# A Helical Minibinder Against the Arginine-Rich Strand Face of a DUF4873 Protein

## The site and the starting design

The target is a DUF4873 domain-containing protein from Streptomycetaceae. The binder is a 64-residue helical minibinder that lies across an exposed face of the target's strands. Wherever this text speaks of an effect on binding, it means what a computation predicts; structures and outcomes alike are modelled, not measured.

Target sequence: MGTSSYEGPAMVLAGGLEIRVHAELTAETPRHGQTGWRGTLQAEEAGEDFESMHESHSGRLRLYDGREGAFTVTRAVQGFGRTTLRITGSGSIPF

Starting binder sequence: SREEIRRRLIALADRLAESPGDAADFFFDLMEIAAELGDEDLFRYIQRQMRRYLRRQRRRRRRQ

Predicted structure:
């Protein structure tokens, strides 16, 4: 059973823009043979670009070592200059 | 009262942080409530508890 996880800086890539976030990611351990990943992303500032990505519900995440994964947004909370996203990977695990 | 609501939300966040189950959506619910209340200290507290929860979940998966 895999125990891979990632905690650290990452970049959200959406619409040609790059948004710096802190990512906490975990690989799912499936019972059905499908492997996935999920986690939370926290931006330092809530920007218009981040809000636009929220509306589209998807993006790509680039980790500090350059590996990338696609994700969808399942929840978003914005308050006090912070945006926090709950995401689910929509493809290969990048960590 | 607002103080009572605040105390209950703190207690719930503390309990959720030790949950063995999938609690992430509940933390997002709590953060939304804190934002609606305009209570930044509570919002940040809930975020800290969510981070503790996520660390515990990673440790649990490793121990299996």

The site poses a mixed chemical problem. One part of the target surface is crowded with positive charge: Arg38, Arg75, Arg82 and Arg86. Between and beside these arginines lie less polar surfaces, formed by Thr40, Val77, Thr84, Leu85 and the loop residue Phe80. Farther along, Glu7 and Glu24 make the surface acidic. A binder therefore has to offer negative charge, nonpolar bulk and positive charge, each in its own place.

The starting design meets the target with a loop, helix 2 and helix 3. Binder residues Asp22, Asp25, Asp29 and Glu32 face the arginines. Phe28 and Met31 on helix 2 and Phe43 on helix 3 cover nonpolar ground, while Arg58, farther along helix 3, reaches the target's glutamates. Each step below changes one or two binder residues and is compared with the baseline, meaning the best design so far.

## The arginine cluster and the strand centre

Step 1 combines two swaps, D22Q in the loop and F28H on helix 2. Together they are predicted to impair binding severely, so the starting design remains the baseline. In that baseline, Asp22 forms salt bridges with the target's Arg38 and Arg86, and Phe28 spreads over Thr40, Arg75, Val77, Thr84, Leu85 and Arg86. The model of the variant settles on no trustworthy arrangement, so its new contacts cannot be read. A plausible inference is that the pair costs both a negative charge facing arginines and a large nonpolar ring, but this step cannot divide the loss between them.

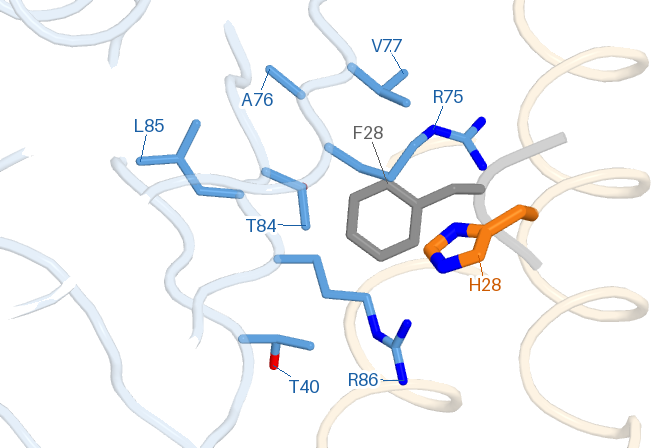
Close-up of F28H laid onto the earlier design's pose, with the old side chain gray, the new one orange, and the target's Thr40, Arg75, Ala76, Val77, Thr84, Leu85 and Arg86 blue. The close-ups each come from a single predicted structure, whose polar contacts are dashed; the text counts only contacts that most of the models share.

## From Glu24 to Phe80

Step 2 is the swap L54Q on helix 3. It is predicted to improve binding, and the variant becomes the baseline. Leu54 rests against the target's Glu24, a charged neighbour that a purely nonpolar side chain cannot satisfy. Gln54 keeps that contact and adds a hydrogen bond to Thr40. Elsewhere, binder Asp25 gains packing against Arg86, while Met31 loses its contact with Val77 and Arg58 loses Ser5 and its salt bridge with Glu7. The likely benefit is that a polar amide suits this polar spot better than leucine does.

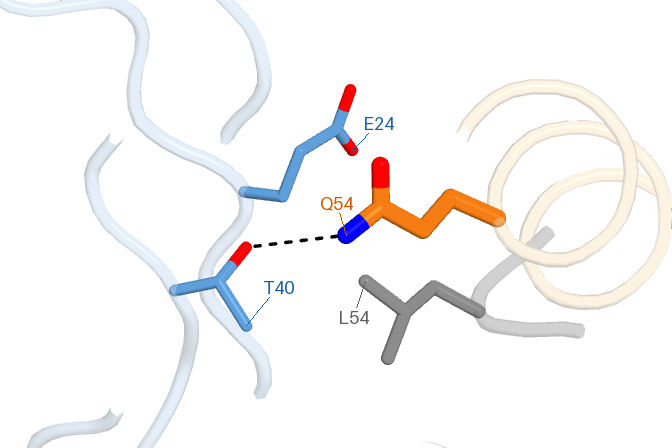
Close-up of L54Q, with the target's Glu24 and Thr40.

Step 3 is the swap A35V on helix 2, made on the design carrying L54Q. The new version ranks higher in the predictions and takes over as the baseline. Ala35 is too short to do more than graze the target's Gln78 and Phe80. Val35 packs against Gly79 and Phe80, and binder Met31 regains Val77. There are costs: Asp25 gives up its packing on Arg86, and Phe43 no longer touches Val77 or Gly79, though it still meets Phe80. The added nonpolar bulk beside an aromatic ring probably outweighs these losses.

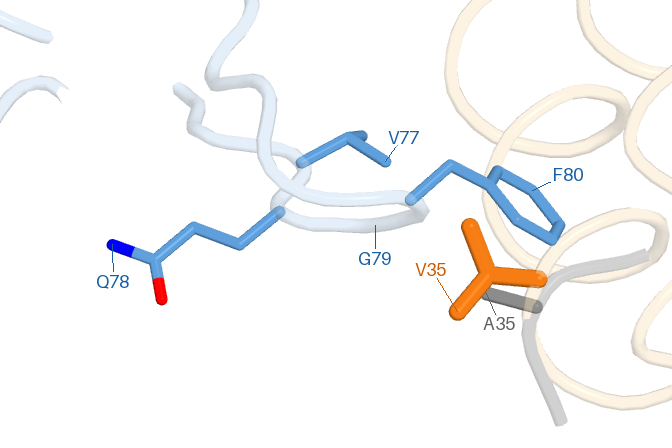
Close-up of A35V, with the target's Val77, Gln78, Gly79 and Phe80.

Step 4 is the swap D41E, near the start of helix 3. Its predicted binding is about the same, and the baseline is unchanged. Neither Asp41 nor Glu41 makes a lasting contact with the target. The swap keeps the negative charge and lengthens the side chain slightly, so a neutral result is unsurprising at a position that takes no direct part in the interface.

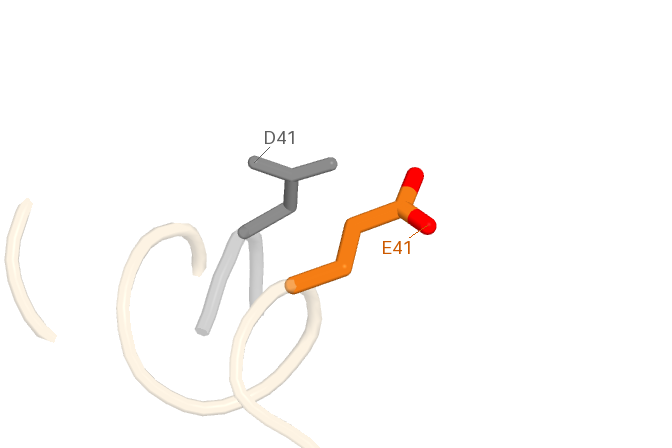
Close-up of D41E, where no target residue is close enough to be drawn.

Step 5 is the swap M50Q in the middle of helix 3. This one is expected to hurt binding, and the design with L54Q and A35V stays as the baseline. Met50 has only light contact with the target's Thr40 and Thr84. Gln50 retains a light touch on Thr40 but loses Thr84, and the neighbouring binder residue Gln54 loses its packing on Glu24. Methionine's flexible, nonpolar side chain may simply suit this partly buried-looking strip better than a polar amide, although the change in contacts is small.

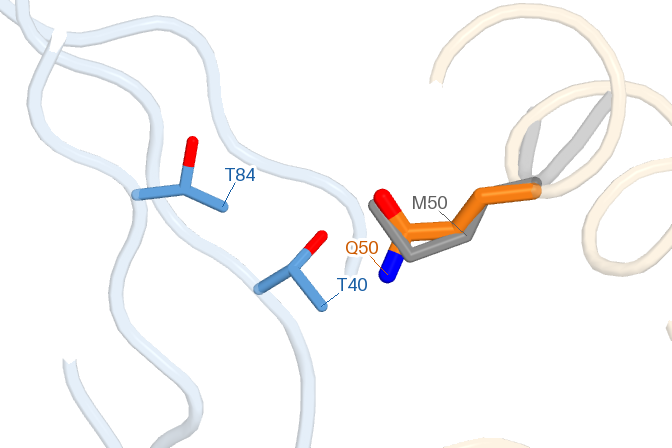
Close-up of M50Q, with the target's Thr40 and Thr84.

## The Arg75 edge and the far part of helix 3

Step 6 joins D29Y on helix 2 with R61Y near the end of helix 3. The pair is predicted to bind worse than the baseline, which is kept. Asp29 forms a salt bridge with the target's Arg75; Tyr29 instead hydrogen-bonds to that arginine and packs on it. At the other site, Arg61 packs on Thr26 and its side chain hydrogen-bonds to the backbone of Ala27, whereas Tyr61 moves its packing to Thr3. Binder Asp25 also loses both its backbone hydrogen bond and its salt bridge to Arg75. Losing negative charge around Arg75 is a reasonable suspect, but the two swaps are not separated here.

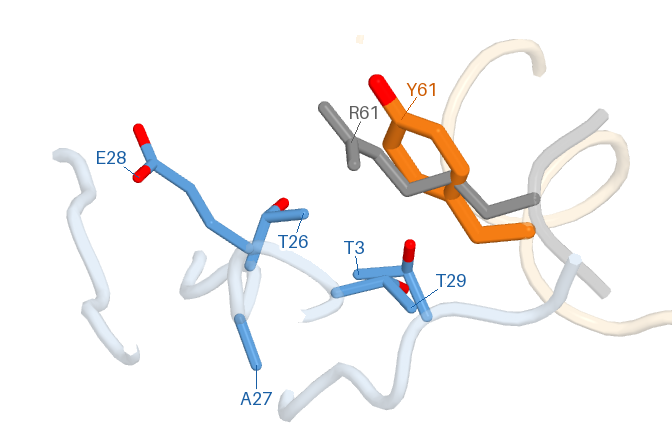
Close-up of R61Y, with the target's Thr3, Thr26, Ala27, Glu28 and Thr29.

Step 7 is the swap Q47F on helix 3. It makes next to no difference to predicted binding, and the baseline stands. Gln47 hydrogen-bonds to the target's Thr84. Phe47 cannot make that bond with its side chain and packs on Gln42 instead. One modest contact replaces another, which may be why the exchange of a polar side chain for an aromatic one comes out even.

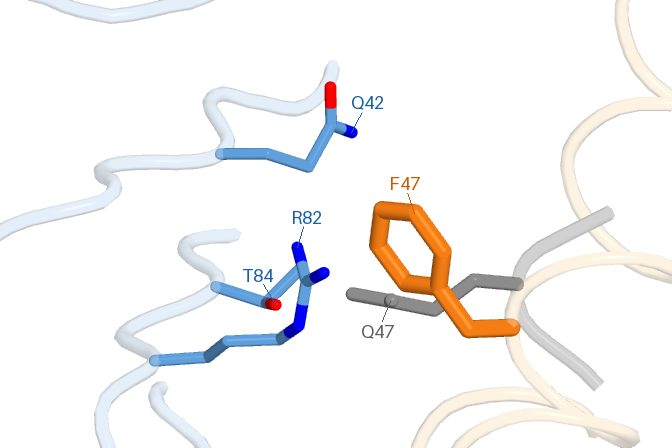
Close-up of Q47F, with the target's Gln42, Arg82 and Thr84.

Step 8 is the swap R61Q, which returns to the far part of helix 3 with a single change. Predicted binding is essentially level with the baseline, which carries on unaltered. Arg61 packs on the target's Thr26 and uses its side chain to hydrogen-bond to the backbone of Ala27. Gln61 keeps the hydrogen bond and gives up the packing. The kept bond may be enough to hold the result steady; a long, positively charged side chain does not appear to be required here.

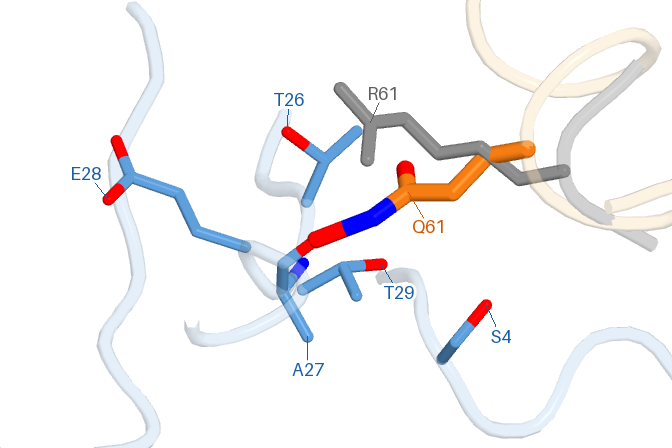
Close-up of R61Q, with the target's Ser4, Thr26, Ala27, Glu28 and Thr29.

Step 9 is the swap Q54R, at the position that L54Q changed earlier. It is predicted to diminish binding, so Gln54 stays in the baseline. On local contacts alone this is puzzling. Arg54 keeps the hydrogen bond to the target's Thr40 and replaces packing on Glu24 with a salt bridge. Binder Arg51 also gains a salt bridge with Glu24, Glu40 gains one with Arg82, and Arg61 packs on Glu28. Against that, Asp22 loses its salt bridge with Arg38, Phe28 loses Thr40, and Arg58 loses its packing on Glu7. The losses elsewhere may outweigh the new charge pairs, but the contacts do not settle the matter.

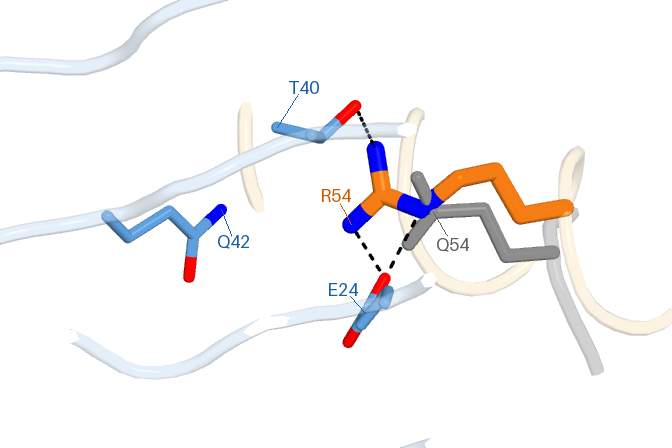
Close-up of Q54R, with the target's Glu24, Thr40 and Gln42.

## Arg82 and the surface under Phe28

Step 10 is the swap R44E on helix 3. Its predicted rank barely moves, and the baseline is retained. Arg44 sits close to the target's Arg82, placing two positive charges near each other. Glu44 reverses the binder's charge, packs on Arg82 and forms a salt bridge with it. That looks like an improvement on paper, yet no clear gain is predicted, and the contacts do not say why. Perhaps this charge pair is too exposed to water to contribute much.

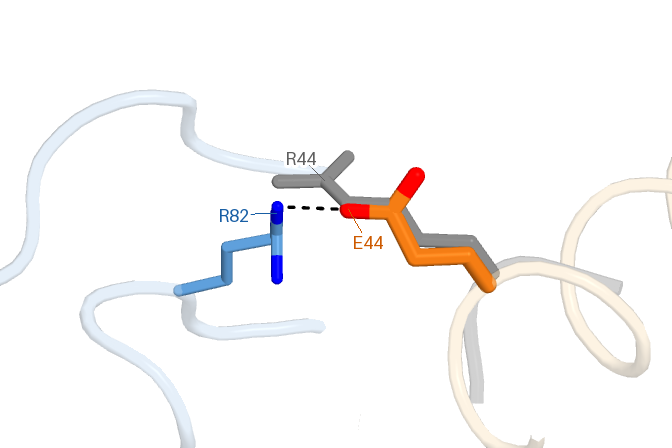
Close-up of R44E, with the target's Arg82.

Step 11 pairs F28R with V35L, both on helix 2. The combination ranks far lower in the predictions, and the baseline holds. Before the change, Phe28 covers the target's Thr40, Arg75, Val77, Thr84, Leu85 and Arg86, while Val35 packs on Gly79 and Phe80. Afterwards the model offers no binding arrangement firm enough to interpret. Putting a positive charge where Phe28 meets two target arginines is a likely source of trouble, but V35L changes at the same time and its own effect remains unknown.

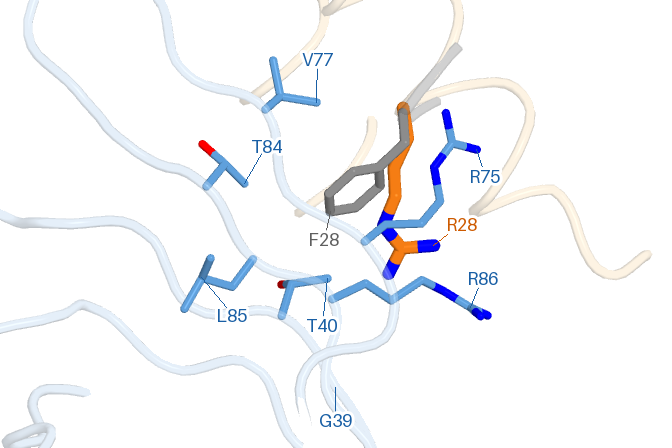
Close-up of F28R laid onto the earlier design's pose, with the target's Gly39, Thr40, Arg75, Val77, Thr84, Leu85 and Arg86.

Step 12 is the swap F28D, now with nothing else altered. It is predicted to bind far worse, and Phe28 remains in the baseline. Asp28 packs on the target's Arg75 and forms a salt bridge with Arg86, but contact with Thr40, Val77, Thr84 and Leu85 disappears. Binder Asp22 and Asp25 lose their own salt bridges to Arg86, and Arg58 loses its packing on Glu7. The inference is that one more negative charge among several cannot replace the broad nonpolar cover of the ring, even beside arginines.

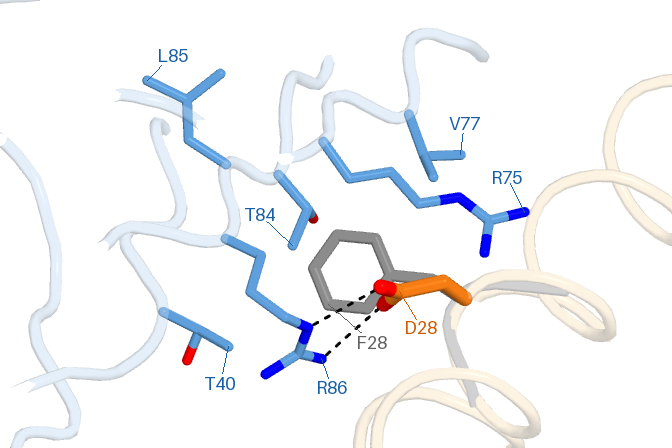
Close-up of F28D, with the target's Thr40, Arg75, Val77, Thr84, Leu85 and Arg86.

## The loop and the start of helix 2

Step 13 brings together P20E in the loop and A24V on helix 2. The pair is predicted to boost binding, and both swaps enter the baseline alongside L54Q and A35V. Position 20 has no steady contact with the target as either proline or glutamate. Ala24 packs on the target's Arg86, and Val24 does the same with a larger nonpolar side chain. Fuller packing by Val24 could help, but P20E might also act through the binder's own loop or its overall charge. The benefit belongs to the pair, since neither swap is tested alone.

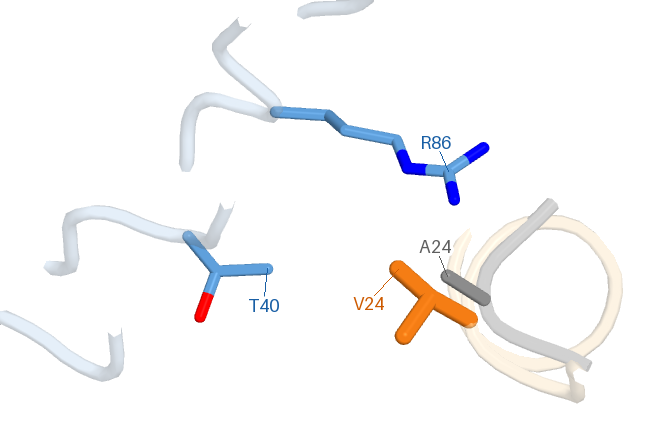
Close-up of A24V, with the target's Thr40 and Arg86.

Step 14 is the swap S19V, in the same loop. Predicted binding hardly shifts, and the baseline is not replaced. Neither Ser19 nor Val19 has a steady target contact. The one recorded change is distant: binder Arg58 loses its packing on the target's Ser5. A small polar side chain becomes a nonpolar one away from the interface, which fits the lack of a clear effect.

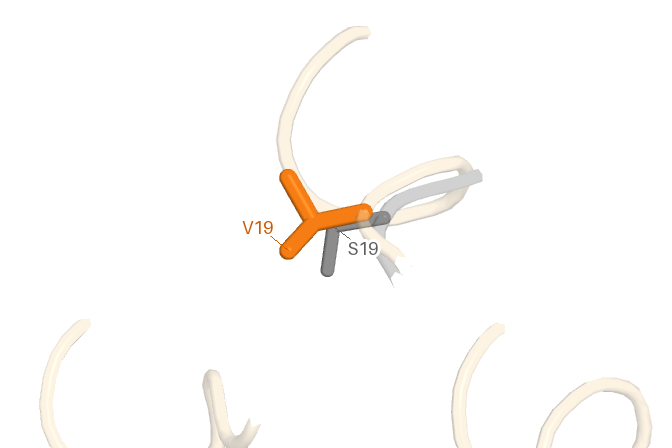
Close-up of S19V, where no target residue is close enough to be drawn.

## Helix 3 across Gln42 and the acidic strands

Step 15 couples A34G on helix 2 with Q47N on helix 3. Together they are predicted to impair binding by a large margin, and the baseline is left as it was. Ala34 only skims the target's Phe80, and Gly34 does likewise. Gln47 gives up its hydrogen bond to Thr84, and Asn47 forms one with Gln42 instead. Nearby, binder Met31 loses Thr84, Val35 loses Phe80 and Met50 loses Thr40. Glycine tends to loosen a helix, which could disturb the nonpolar side chains around it, but this step alone cannot assign the damage to A34G.

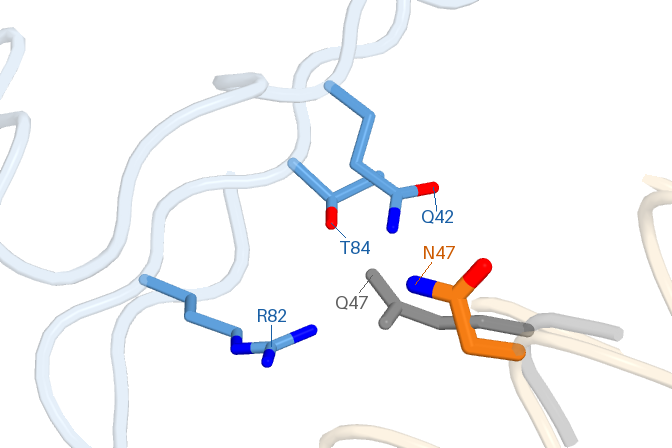
Close-up of Q47N, with the target's Gln42, Arg82 and Thr84.

Step 16 is the swap Q47D, by itself. It is predicted to bind about as well as the baseline, which stays in place. Like Asn47, Asp47 hydrogen-bonds to the target's Gln42 and not to Thr84. Binder Met31 loses its packing on Thr84, and Arg58 loses its salt bridge with Glu7. The shift from Thr84 to Gln42 therefore seems tolerable here, perhaps because one polar contact takes the place of another.

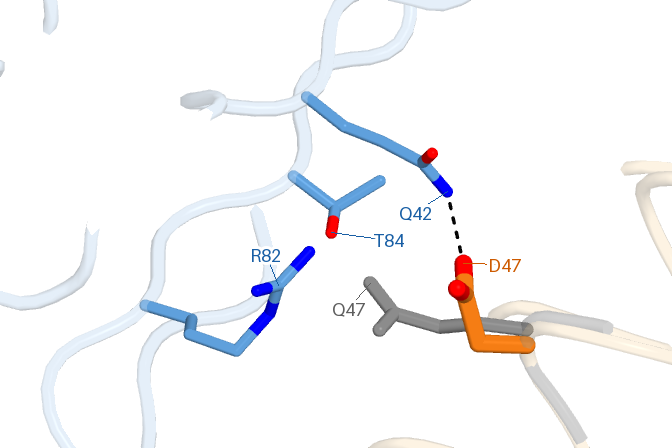
Close-up of Q47D, with the target's Gln42, Arg82 and Thr84.

Step 17 is the swap R58E, toward the acidic part of the site. Little changes in the predicted ranking, and Arg58 is kept. Arg58 packs on the target's Ser5 and Glu7 and forms salt bridges with Glu7 and Glu24. Glu58 retains only the packing on Ser5, as expected for a side chain with the same charge as those glutamates. Binder Arg55, however, now packs on Glu7 and forms salt bridges with both Glu7 and Glu24. This replacement of one arginine by another probably explains the even result.

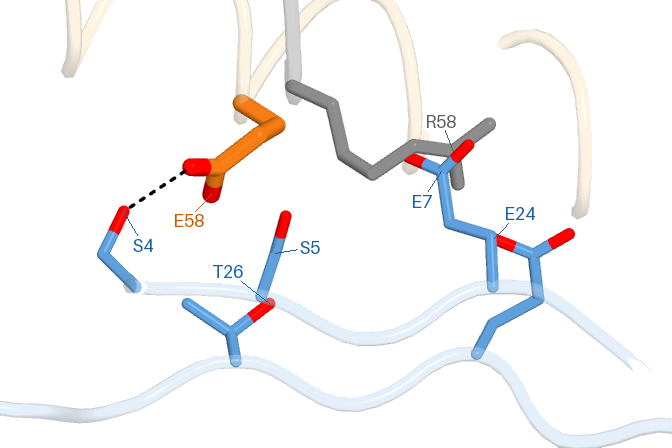
Close-up of R58E, with the target's Ser4, Ser5, Glu7, Glu24 and Thr26.

Step 18 is the swap R58Y, at the same position. Again the predicted effect is negligible, and the baseline persists. Tyr58 packs on the target's Ser5 but makes neither of Arg58's salt bridges. As with Glu58, binder Arg55 takes over, packing on Glu7 and pairing with Glu7 and Glu24. The acidic surface appears to need a nearby positive charge more than it needs that charge to come from position 58.

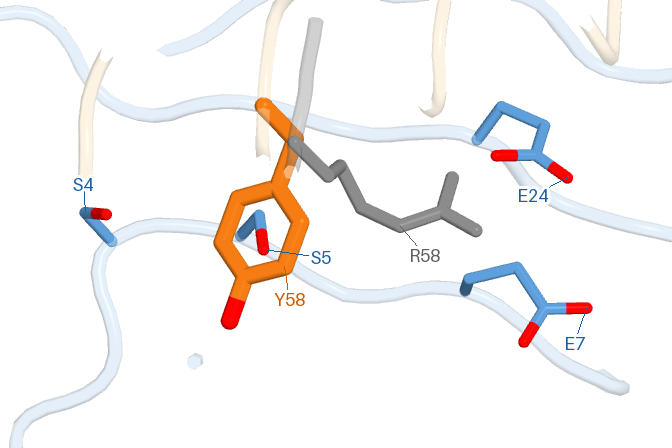
Close-up of R58Y, with the target's Ser4, Ser5, Glu7 and Glu24.

## Asp25 between Arg75 and Arg86

Step 19 is the swap D25T on helix 2. It is predicted to diminish binding drastically, and Asp25 stays. Asp25 forms salt bridges with the target's Arg75 and Arg86, and its backbone hydrogen-bonds to Arg75. Thr25 is left with a hydrogen bond to Arg86 and no recorded contact with Arg75. Binder Arg55 gains packing on Glu7, which does not make up the difference. The simplest inference is that a neutral side chain cannot replace a negative charge shared between two arginines.

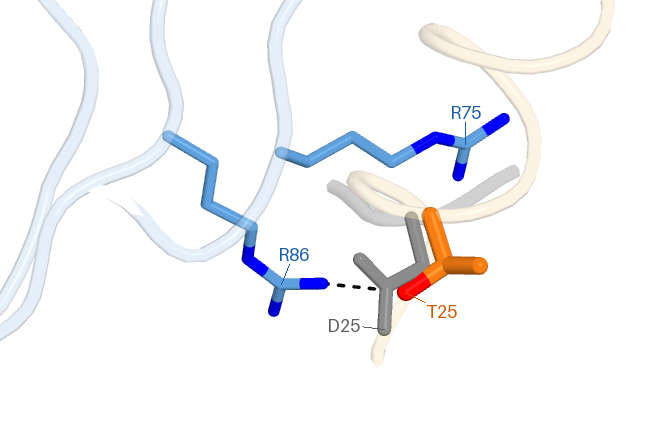
Close-up of D25T, with the target's Arg75 and Arg86.

## The final design

The overall best design carries L54Q, A35V, P20E and A24V. It is predicted to bind far better than the starting design, and its modelled interface is a confident one.

Final binder sequence: SREEIRRRLIALADRLAESEGDAVDFFFDLMEIAVELGDEDLFRYIQRQMRRYQRRQRRRRRRQ

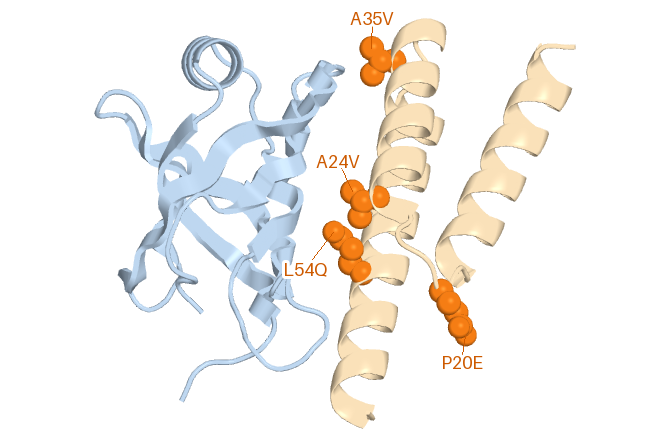
The whole final complex, with the target pale blue, the binder pale orange, and the side chains that differ from the start shown as orange spheres.

## What this target wants from a binder

The predictions favor a large aromatic side chain at position 28, lying over the target's Thr40, Val77, Thr84 and Leu85 and against Arg75 and Arg86. Aspartate there fares far worse by itself, and histidine and arginine do so in combination with other swaps. Position 25 wants a negative charge for Arg75 and Arg86; threonine is a poor substitute. Asp22 and Asp29 make similar charge pairs and are sensible to keep, but they are changed only alongside other residues, so their separate worth is uncertain.

Around Phe80, position 35 favors valine over alanine, while leucine remains unresolved. Valine at position 24 comes in a favorable pair with P20E, so its own share is unknown. Position 50 favors methionine over glutamine. Near Glu24 and Thr40, position 54 favors the neutral, polar glutamine over both leucine and, less explicably, arginine.

Other positions are more forgiving. Position 47 accepts phenylalanine or aspartate, position 44 accepts either charge, and position 61 accepts glutamine. Position 58 can lose its arginine while Arg55 is available to meet Glu7 and Glu24. The predictions advise against placing a polar or charged side chain at position 28, removing the negative charge at position 25, and assuming that every added salt bridge will help. Glycine at position 34 also warrants caution: it appears only in a poor pair, although the other position in that pair tolerates different swaps well.